# Nanobody designs against a Paenibacillus response regulatory domain

The target is a response regulatory domain-containing protein from Paenibacillus, possibly a single domain of it.

Target sequence: MRAILVDDEQLALRQLRQMLECDVGGVEVIEMCMDPSQVVDMTTKHQPDVVFLDIHMPGINGLQLGEQLQSAVPGTEIVFVTGCGQCTADAFKLNALDYILKPIQADRLRQTVQHLREKQKANEETDLNSQRH

Starting nanobody, numbered sequentially along the chain: QVQLQESGGGLVEAGGSLRLSCLGSGLTDDVILMGWFRQAPGKEREFVASIIYPDDITNYADSVKGRFTISRDNAKNTVYLQMSSLKPEDTAVYYCAGKWYRSKTVWGQGTQVTVSS

Computed backbone of the complex, before any changes:
Amino acid sequence: MRAILVDDEQLALRQLRQMLECDVGGVEVIEMCMDPSQVVDMTTKHQPDVVFLDIHMPGINGLQLGEQLQSAVPGTEIVFVTGCGQCTADAFKLNALDYILKPIQADRLRQTVQHLREKQKANEETDLNSQRH
Amino acid sequence: QVQLQESGGGLVEAGGSLRLSCLGSGLTDDVILMGWFRQAPGKEREFVASIIYPDDITNYADSVKGRFTISRDNAKNTVYLQMSSLKPEDTAVYYCAGKWYRSKTVWGQGTQVTVSS
């Protein structure tokens, strides 16, 4: 499973990568991004399975960025990560896979990764059924 | 298919209290986020409150802070909105909304709350 991490705080990126690659396992972090203006192009280029996206970043609303990603790269799942719950009003408008509060706990992240794997298996079964016609 | 059904609306005098309930049915995945919205006649639908699963982190619109409380009962698949110190400005149709893994946002049909002066 290939992931891109987006957060304006470098320590947050390093901690989340450590959790995904070492504590949870089975997730490869292929890019870490601190500049939200690069995220759509980076995601389009790499076609990751998931983007972990901080909502509260300087210069752009992370929810708006999530809308752009869902439109530009519909095959990529989005997981919002936030230190602040007040942004949840707009989350109801997006088809995000998950919405996680900081500080992120490994068990909570395992649940998210498990749901990502289940969704990937369901998509593969649908694609195989479609090809048989 | 997930469905949401609101209940508990009605007519109440200003200063009074009501508790709204939102019953979820057809649940196949874990809930991520539940919330309440409201729409007064001639106005846009506005956010009221939300609760993030599983830690039950709550958030409120400024207009209802200190007066409304969102909570849940996982065993009953029910989310509550306890409303107190109600004002005529709280008159609206109240909608429950929810997000699950693998699904779009689900909306209930709404329940009317009318606060008389």

All structures and binding outcomes here were computed, and none was measured.

## Round 1: S50N, N59Q and Y101Q

The binder received S50N and N59Q in CDR2 and Y101Q in CDR3. Predicted binding was reduced, and the starting design remained the template.

In that design, S50 hydrogen-bonded to the target's T88, and N59 to the backbone of its G85 and Q86. The binder's Y101 lay against target residues L97, D98 and H115 and formed hydrogen bonds with D98 and R108. The variant could not be placed reliably, so its contacts were unknown. Longer side chains in CDR2 may have upset the hydrogen-bond geometry, or glutamine may have been a poor substitute for the ring.

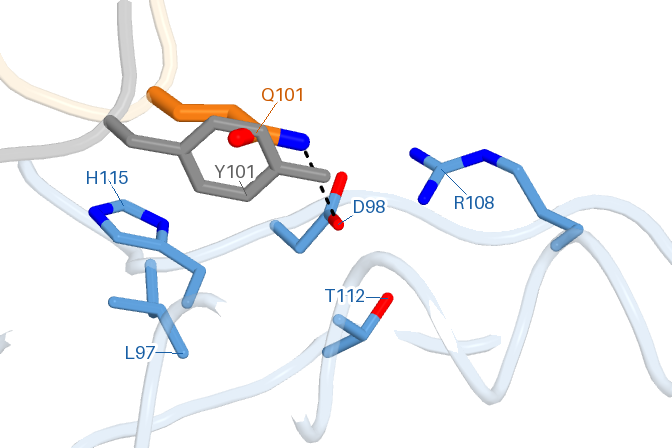
Y101Q near target residues L97, D98, R108 and H115, with the old side chain in gray, the new one in orange and the target in blue. Dashes in these pictures mark polar contacts in a single prediction; the text follows the consensus of the predictions, so the two can differ.

## Round 2: D55Y

The single replacement D55Y, in CDR2, left predicted binding essentially unchanged and was not carried forward.

The aspartate had made no persistent contact with the target. Tyrosine reached the target's L101, on a strand, and R108, on a helix, and hydrogen-bonded to the latter. An aromatic ring with a hydroxyl suits such a mixed nonpolar and polar patch, but the contacts did not explain why no gain followed.

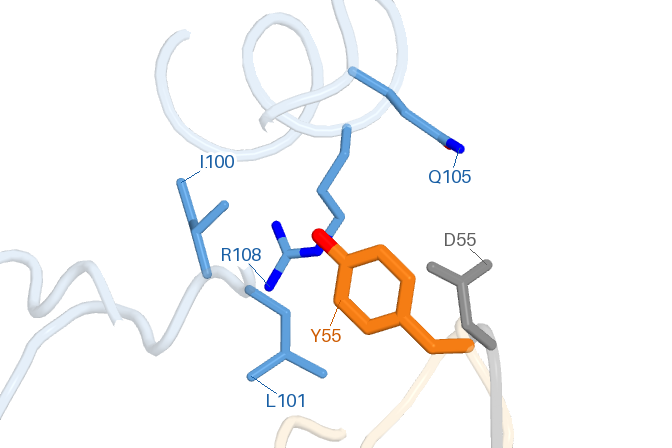
D55Y beside target residues I100, L101 and R108.

## Round 3: L33M, K99R and Y101F

With L33M in CDR1 and K99R and Y101F in CDR3, predicted affinity stayed about level. The template did not change.

The binder's L33 had touched the target's F92, and methionine extended that contact to A91 and Y99. Arginine at binder position 99 kept lysine's contact with F92 and its hydrogen bond to the L94 backbone, and added a bond to the A96 backbone. F101 stayed against the target's L97 and H115 but, having no hydroxyl, gave up the bonds to D98 and R108. The binder's R102 also lost its salt bridge to E118. Gains and losses may have cancelled.

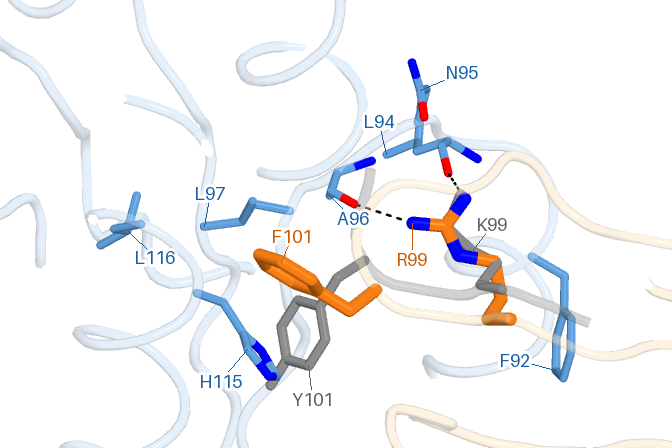
K99R and Y101F with target residues F92, L94, A96, L97 and H115.

## Round 4: P54D, D55Y and K99M

This round combined P54D and D55Y in CDR2 with K99M in CDR3. Predicted affinity rose, and the variant became the template.

Proline had only grazed the target's R108, whereas D54 formed a salt bridge with it. Y55 settled against the target's I100 and L101 and hydrogen-bonded to the L101 backbone. M99 gave up lysine's bond to the L94 backbone and rested on A91 and F92, a nonpolar helical surface suited to an uncharged side chain. The binder's S50 also came into contact with F92.

Since D55Y alone had been neutral, the gain probably required at least one of the other replacements, though neither was isolated.

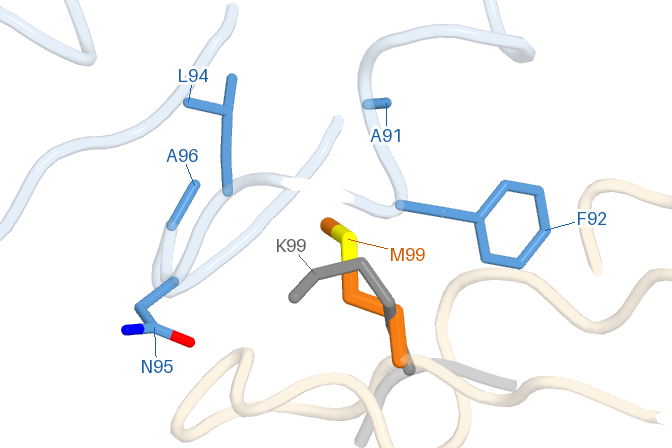
K99M near target residues A91, F92 and L94.

## Round 5: L33A, G35R, M99T and R102F

L33A and G35R in CDR1 were joined by M99T and R102F in CDR3. The set was predicted to destabilize the complex severely and was dropped.

In the template, the binder's L33 and M99 both lay against the target's F92, G35 was just within reach of it, and R102 touched K119. No dependable binding mode emerged for the variant. Shortening L33 and M99 would remove nonpolar surface around F92, while arginine at position 35 would add bulk and charge beside it. Either could have contributed, as could the change at 102.

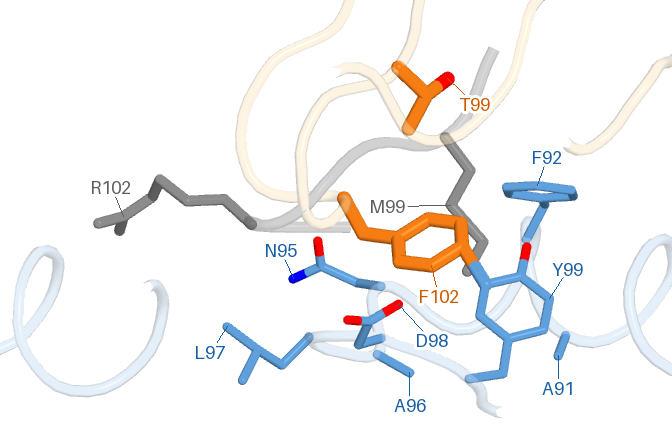
R102F and M99T with target residues A91, F92, A96 and L97.

## Round 6: A97S

A97S, at the base of CDR3, made no appreciable difference to predicted binding, so the template kept alanine.

Both residues touched the target's F92, and the added hydroxyl found no hydrogen-bond partner on the target. A small side chain of either kind appeared to fit here.

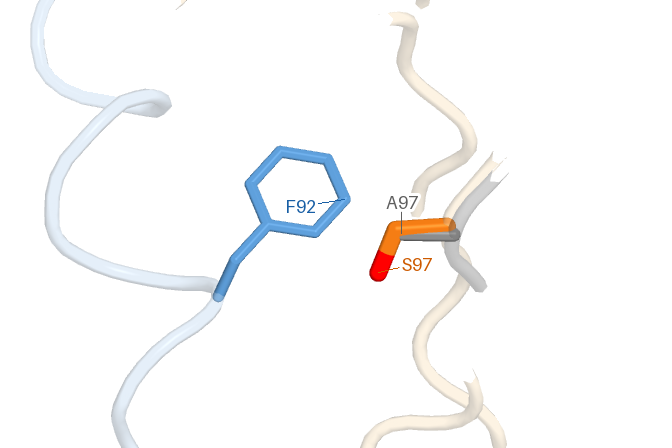
A97S next to the target's F92.

## Round 7: L33G

With L33G in CDR1, the nanobody was predicted to bind more weakly. Leucine was retained.

L33 had fitted against T88 and F92 on the target helix, and glycine kept only a marginal contact with F92. The binder's S50 also lost contact with F92, and I52 with G85, although N59 gained a hydrogen bond to the G85 backbone. Together with the tolerance of methionine in round 3, this suggested that position 33 needed a sizeable nonpolar side chain to fill the space beside F92.

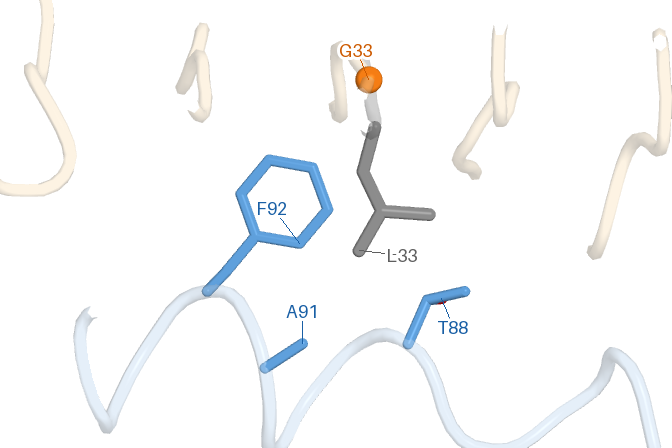
L33G facing target residues T88, A91 and F92.

## Round 8: Y55E

After Y55E in CDR2, predicted affinity fell sharply, and the replacement was discarded.

Glutamate lost tyrosine's contact with the target's I100 and its bond to the L101 backbone, and only brushed L101. The binder's D54 no longer lay against R108, S50 left F92 and I52 left G85, although M99 gained contact with D98.

A carboxylate is a poor match for a nonpolar strand surface, yet aspartate had done about as well as tyrosine in round 2. The difference may have been the binder's D54: with an acid next door, a second one could have disturbed the loop, or the ring could have been needed to position it.

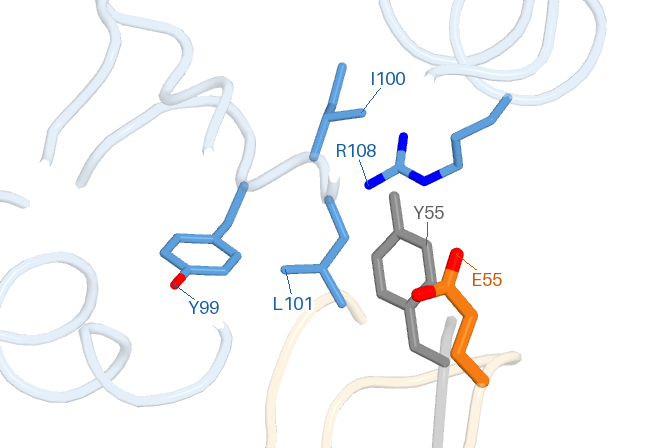
Y55E beside target residues I100, L101 and R108.

## Round 9: I52L, W100L, Y101R and S103R

I52L in CDR2 accompanied W100L, Y101R and S103R in CDR3. Predicted binding was improved, and this variant took over as the template.

In the previous template, the binder's Y101 had been left touching only the target's H115. R101 kept that contact, reached L97, hydrogen-bonded to H115 and the L97 backbone, and formed a salt bridge with D98. Arginine's long stem and charged tip suited this mixture of partners, although it came close to the target's positive R108. The binder's D54 likewise now sat near the negative D98.

The backbone of binder R103 bonded to the target's N95, which serine had scarcely reached. R102 gained contact with L97 and a backbone-to-backbone bond with A96. L52 kept the target's Y99 and L101 but lost G85 and T88, and L100 remained as peripheral as tryptophan had been. Closer pairing of CDR3 with the target loop was a plausible source of the gain, but this round could not assign it to one replacement.

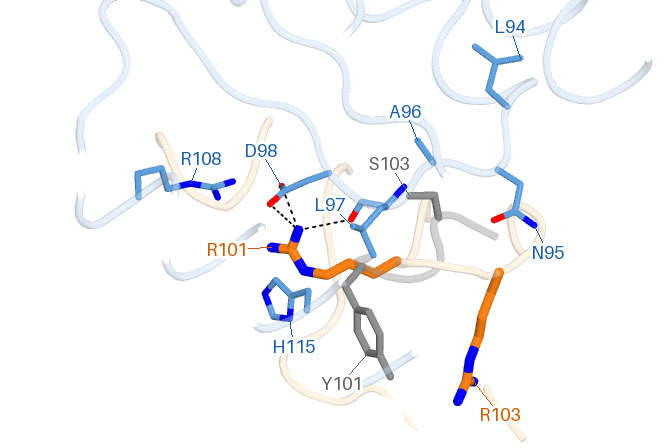
Y101R and S103R along target residues N95, L97, D98, R108 and H115.

## Round 10: S50I, I57L, A97L and T105E

The replacements were S50I and I57L in CDR2, with A97L and T105E in CDR3. Predicted affinity was much lower, and none was kept.

The binder's S50, A97 and T105 had all bordered the target's F92, with S50 hydrogen-bonding to T88 and T105 to the F92 backbone. I57 had touched G85. The variant's position on the target was uncertain. Larger side chains may have crowded F92, and isoleucine could not have supplied serine's hydroxyl bond.

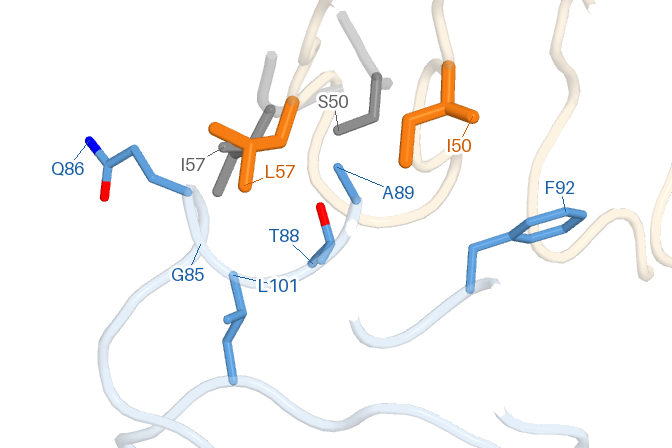
S50I and I57L near target residues G85, T88 and F92.

## Round 11: R101V

On its own, R101V in CDR3 was predicted to destabilize the complex. The template kept arginine.

Valine still touched the target's H115 but lost the D98 salt bridge and the hydrogen bonds to H115 and L97. The neighboring binder residue R102 lost its A96 backbone bond and its L97 contact. Removing the like-charge approaches to the target's R108 and D98 did not compensate. This supported a contribution from R101 in round 9, probably through its reach and polar tip, which may also have steadied the adjacent backbone.

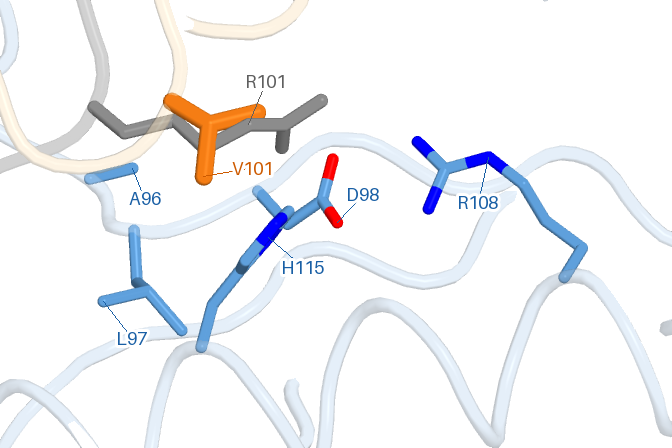
R101V with target residues A96, L97, D98 and H115.

## Round 12: L33H, M34Y, Y55S and R103S

This variant carried L33H and M34Y in CDR1, Y55S in CDR2 and R103S in CDR3. It was predicted to bind far more weakly and was set aside.

In the template, L33 met the target's T88 and F92, M34 hardly reached F92, Y55 engaged L101, and the R103 backbone bonded to N95. No credible placement was found for the variant. A more polar residue beside F92 and the loss of the ring at 55 were plausible causes, in line with rounds 7 and 8, but their effects could not be separated from the rest.

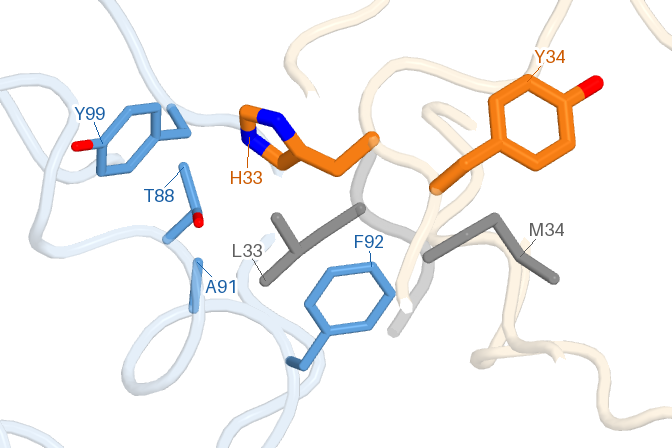
L33H and M34Y near target residues T88, A91 and F92.

## Round 13: I32L, L52V, I57N and R102T

I32L in CDR1, L52V and I57N in CDR2, and R102T in CDR3 were tested together. Predicted binding was greatly reduced, and the template stood.

The binder's I32 had contacted the target's D98 and Y99, L52 had covered Y99 and L101, and I57 had touched G85. R102 had stretched along L97 and K119 while its backbone paired with A96. The variant's contacts could not be established. Shorter side chains at 52 and 102 may have fallen short of their partners, but no individual cause was identified.

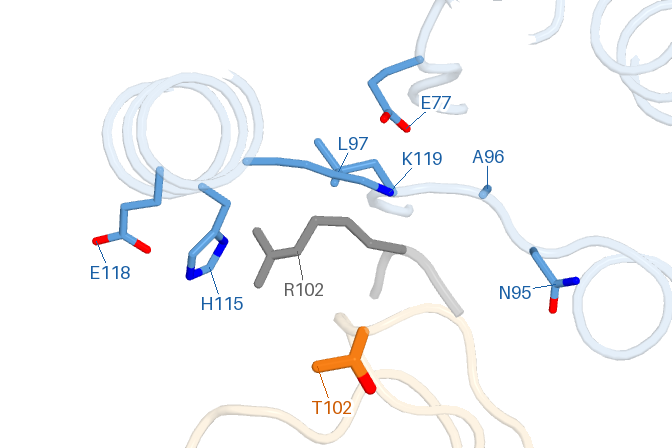
R102T with target residues A96, L97 and K119.

## Round 14: G35Y, S50G, D54K and Y55W

G35Y in CDR1 came with S50G, D54K and Y55W in CDR2. Predicted affinity fell steeply, and these replacements were not adopted.

The variant had no reliable modelled complex, so any explanation rested on the template. D54K replaced a salt-bridge partner of the target's R108 with a like charge, and S50G removed the hydroxyl that bonded to T88. Tyrosine at 35 added bulk near F92, and tryptophan at 55 may have fitted differently against L101.

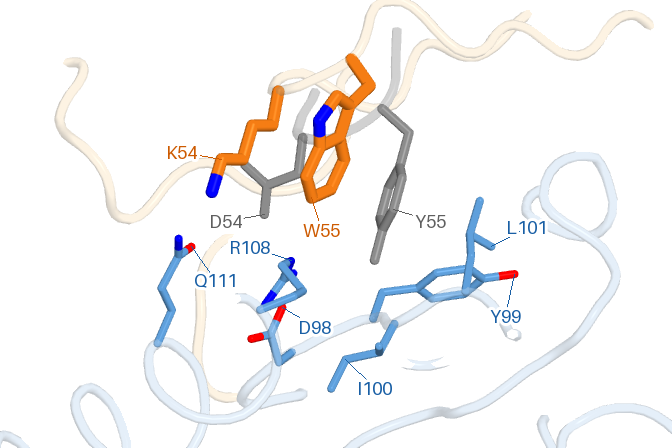
Y55W and D54K, with the variant laid onto the earlier design's pose, near target residues D98, I100, L101 and R108.

## Round 15: D30N

With D30N in CDR1, the nanobody was predicted to bind more tightly, and the replacement was carried forward.

Neither aspartate nor asparagine made a lasting contact with the target. The binder's R102, over in CDR3, gained a salt bridge to the target's E77. Removing a negative charge may have acted indirectly, but local contacts did not explain the result.

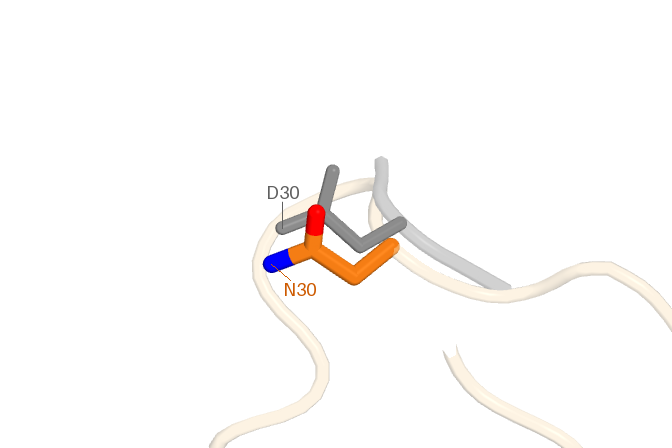
D30N, with no target residue close enough to be drawn.

## The final design and what the target favors

The round 15 variant was the best overall, with a confidently modelled interface and much higher predicted affinity than the start. It carried D30N, I52L, P54D, D55Y, K99M, W100L, Y101R and S103R.

Final sequence: QVQLQESGGGLVEAGGSLRLSCLGSGLTDNVILMGWFRQAPGKEREFVASILYDYDITNYADSVKGRFTISRDNAKNTVYLQMSSLKPEDTAVYYCAGMLRRRKTVWGQGTQVTVSS

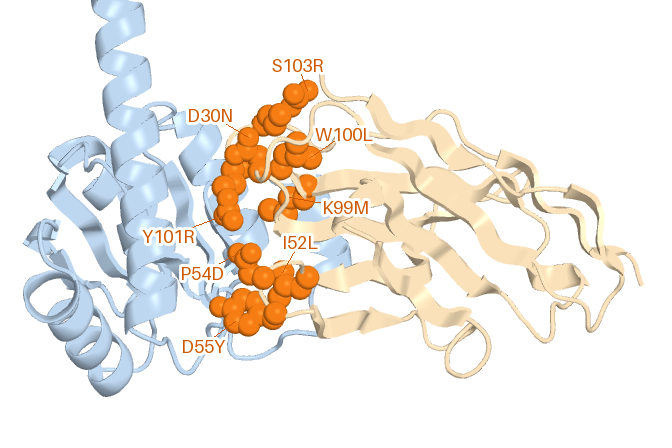
The whole final complex, with the target in pale blue, the binder in pale orange and the side chains that differ from the start as orange spheres.

The predictions favored a close, largely nonpolar fit around the target helix bearing F92. Binder position 33 needed a side chain such as leucine, supported by framework F37 against F92, F47 against A89 and M99 against A91. Alanine or serine suited position 97. The small hydroxyl-bearing S50 and T105, together with N59, supplied hydrogen bonds to this helix and the preceding loop, though none was tested alone.

Along the target strand from D98 to L101, the favored designs placed aliphatic residues at binder positions 32 and 52 and tyrosine at 55, with D54 facing the nearby R108. In CDR3, they paired R101 with the target's D98, L97 and H115, and R102 with E77 and the A96 backbone. Neutral asparagine was preferred to aspartate at position 30.

The clearest things to avoid, according to the predictions, were glycine at 33, glutamate at 55 beside D54, and valine in place of R101. Bulky residues at 35, 50 or 97 and a positive charge at 54 also looked unfavorable, but that evidence came only from combined replacements.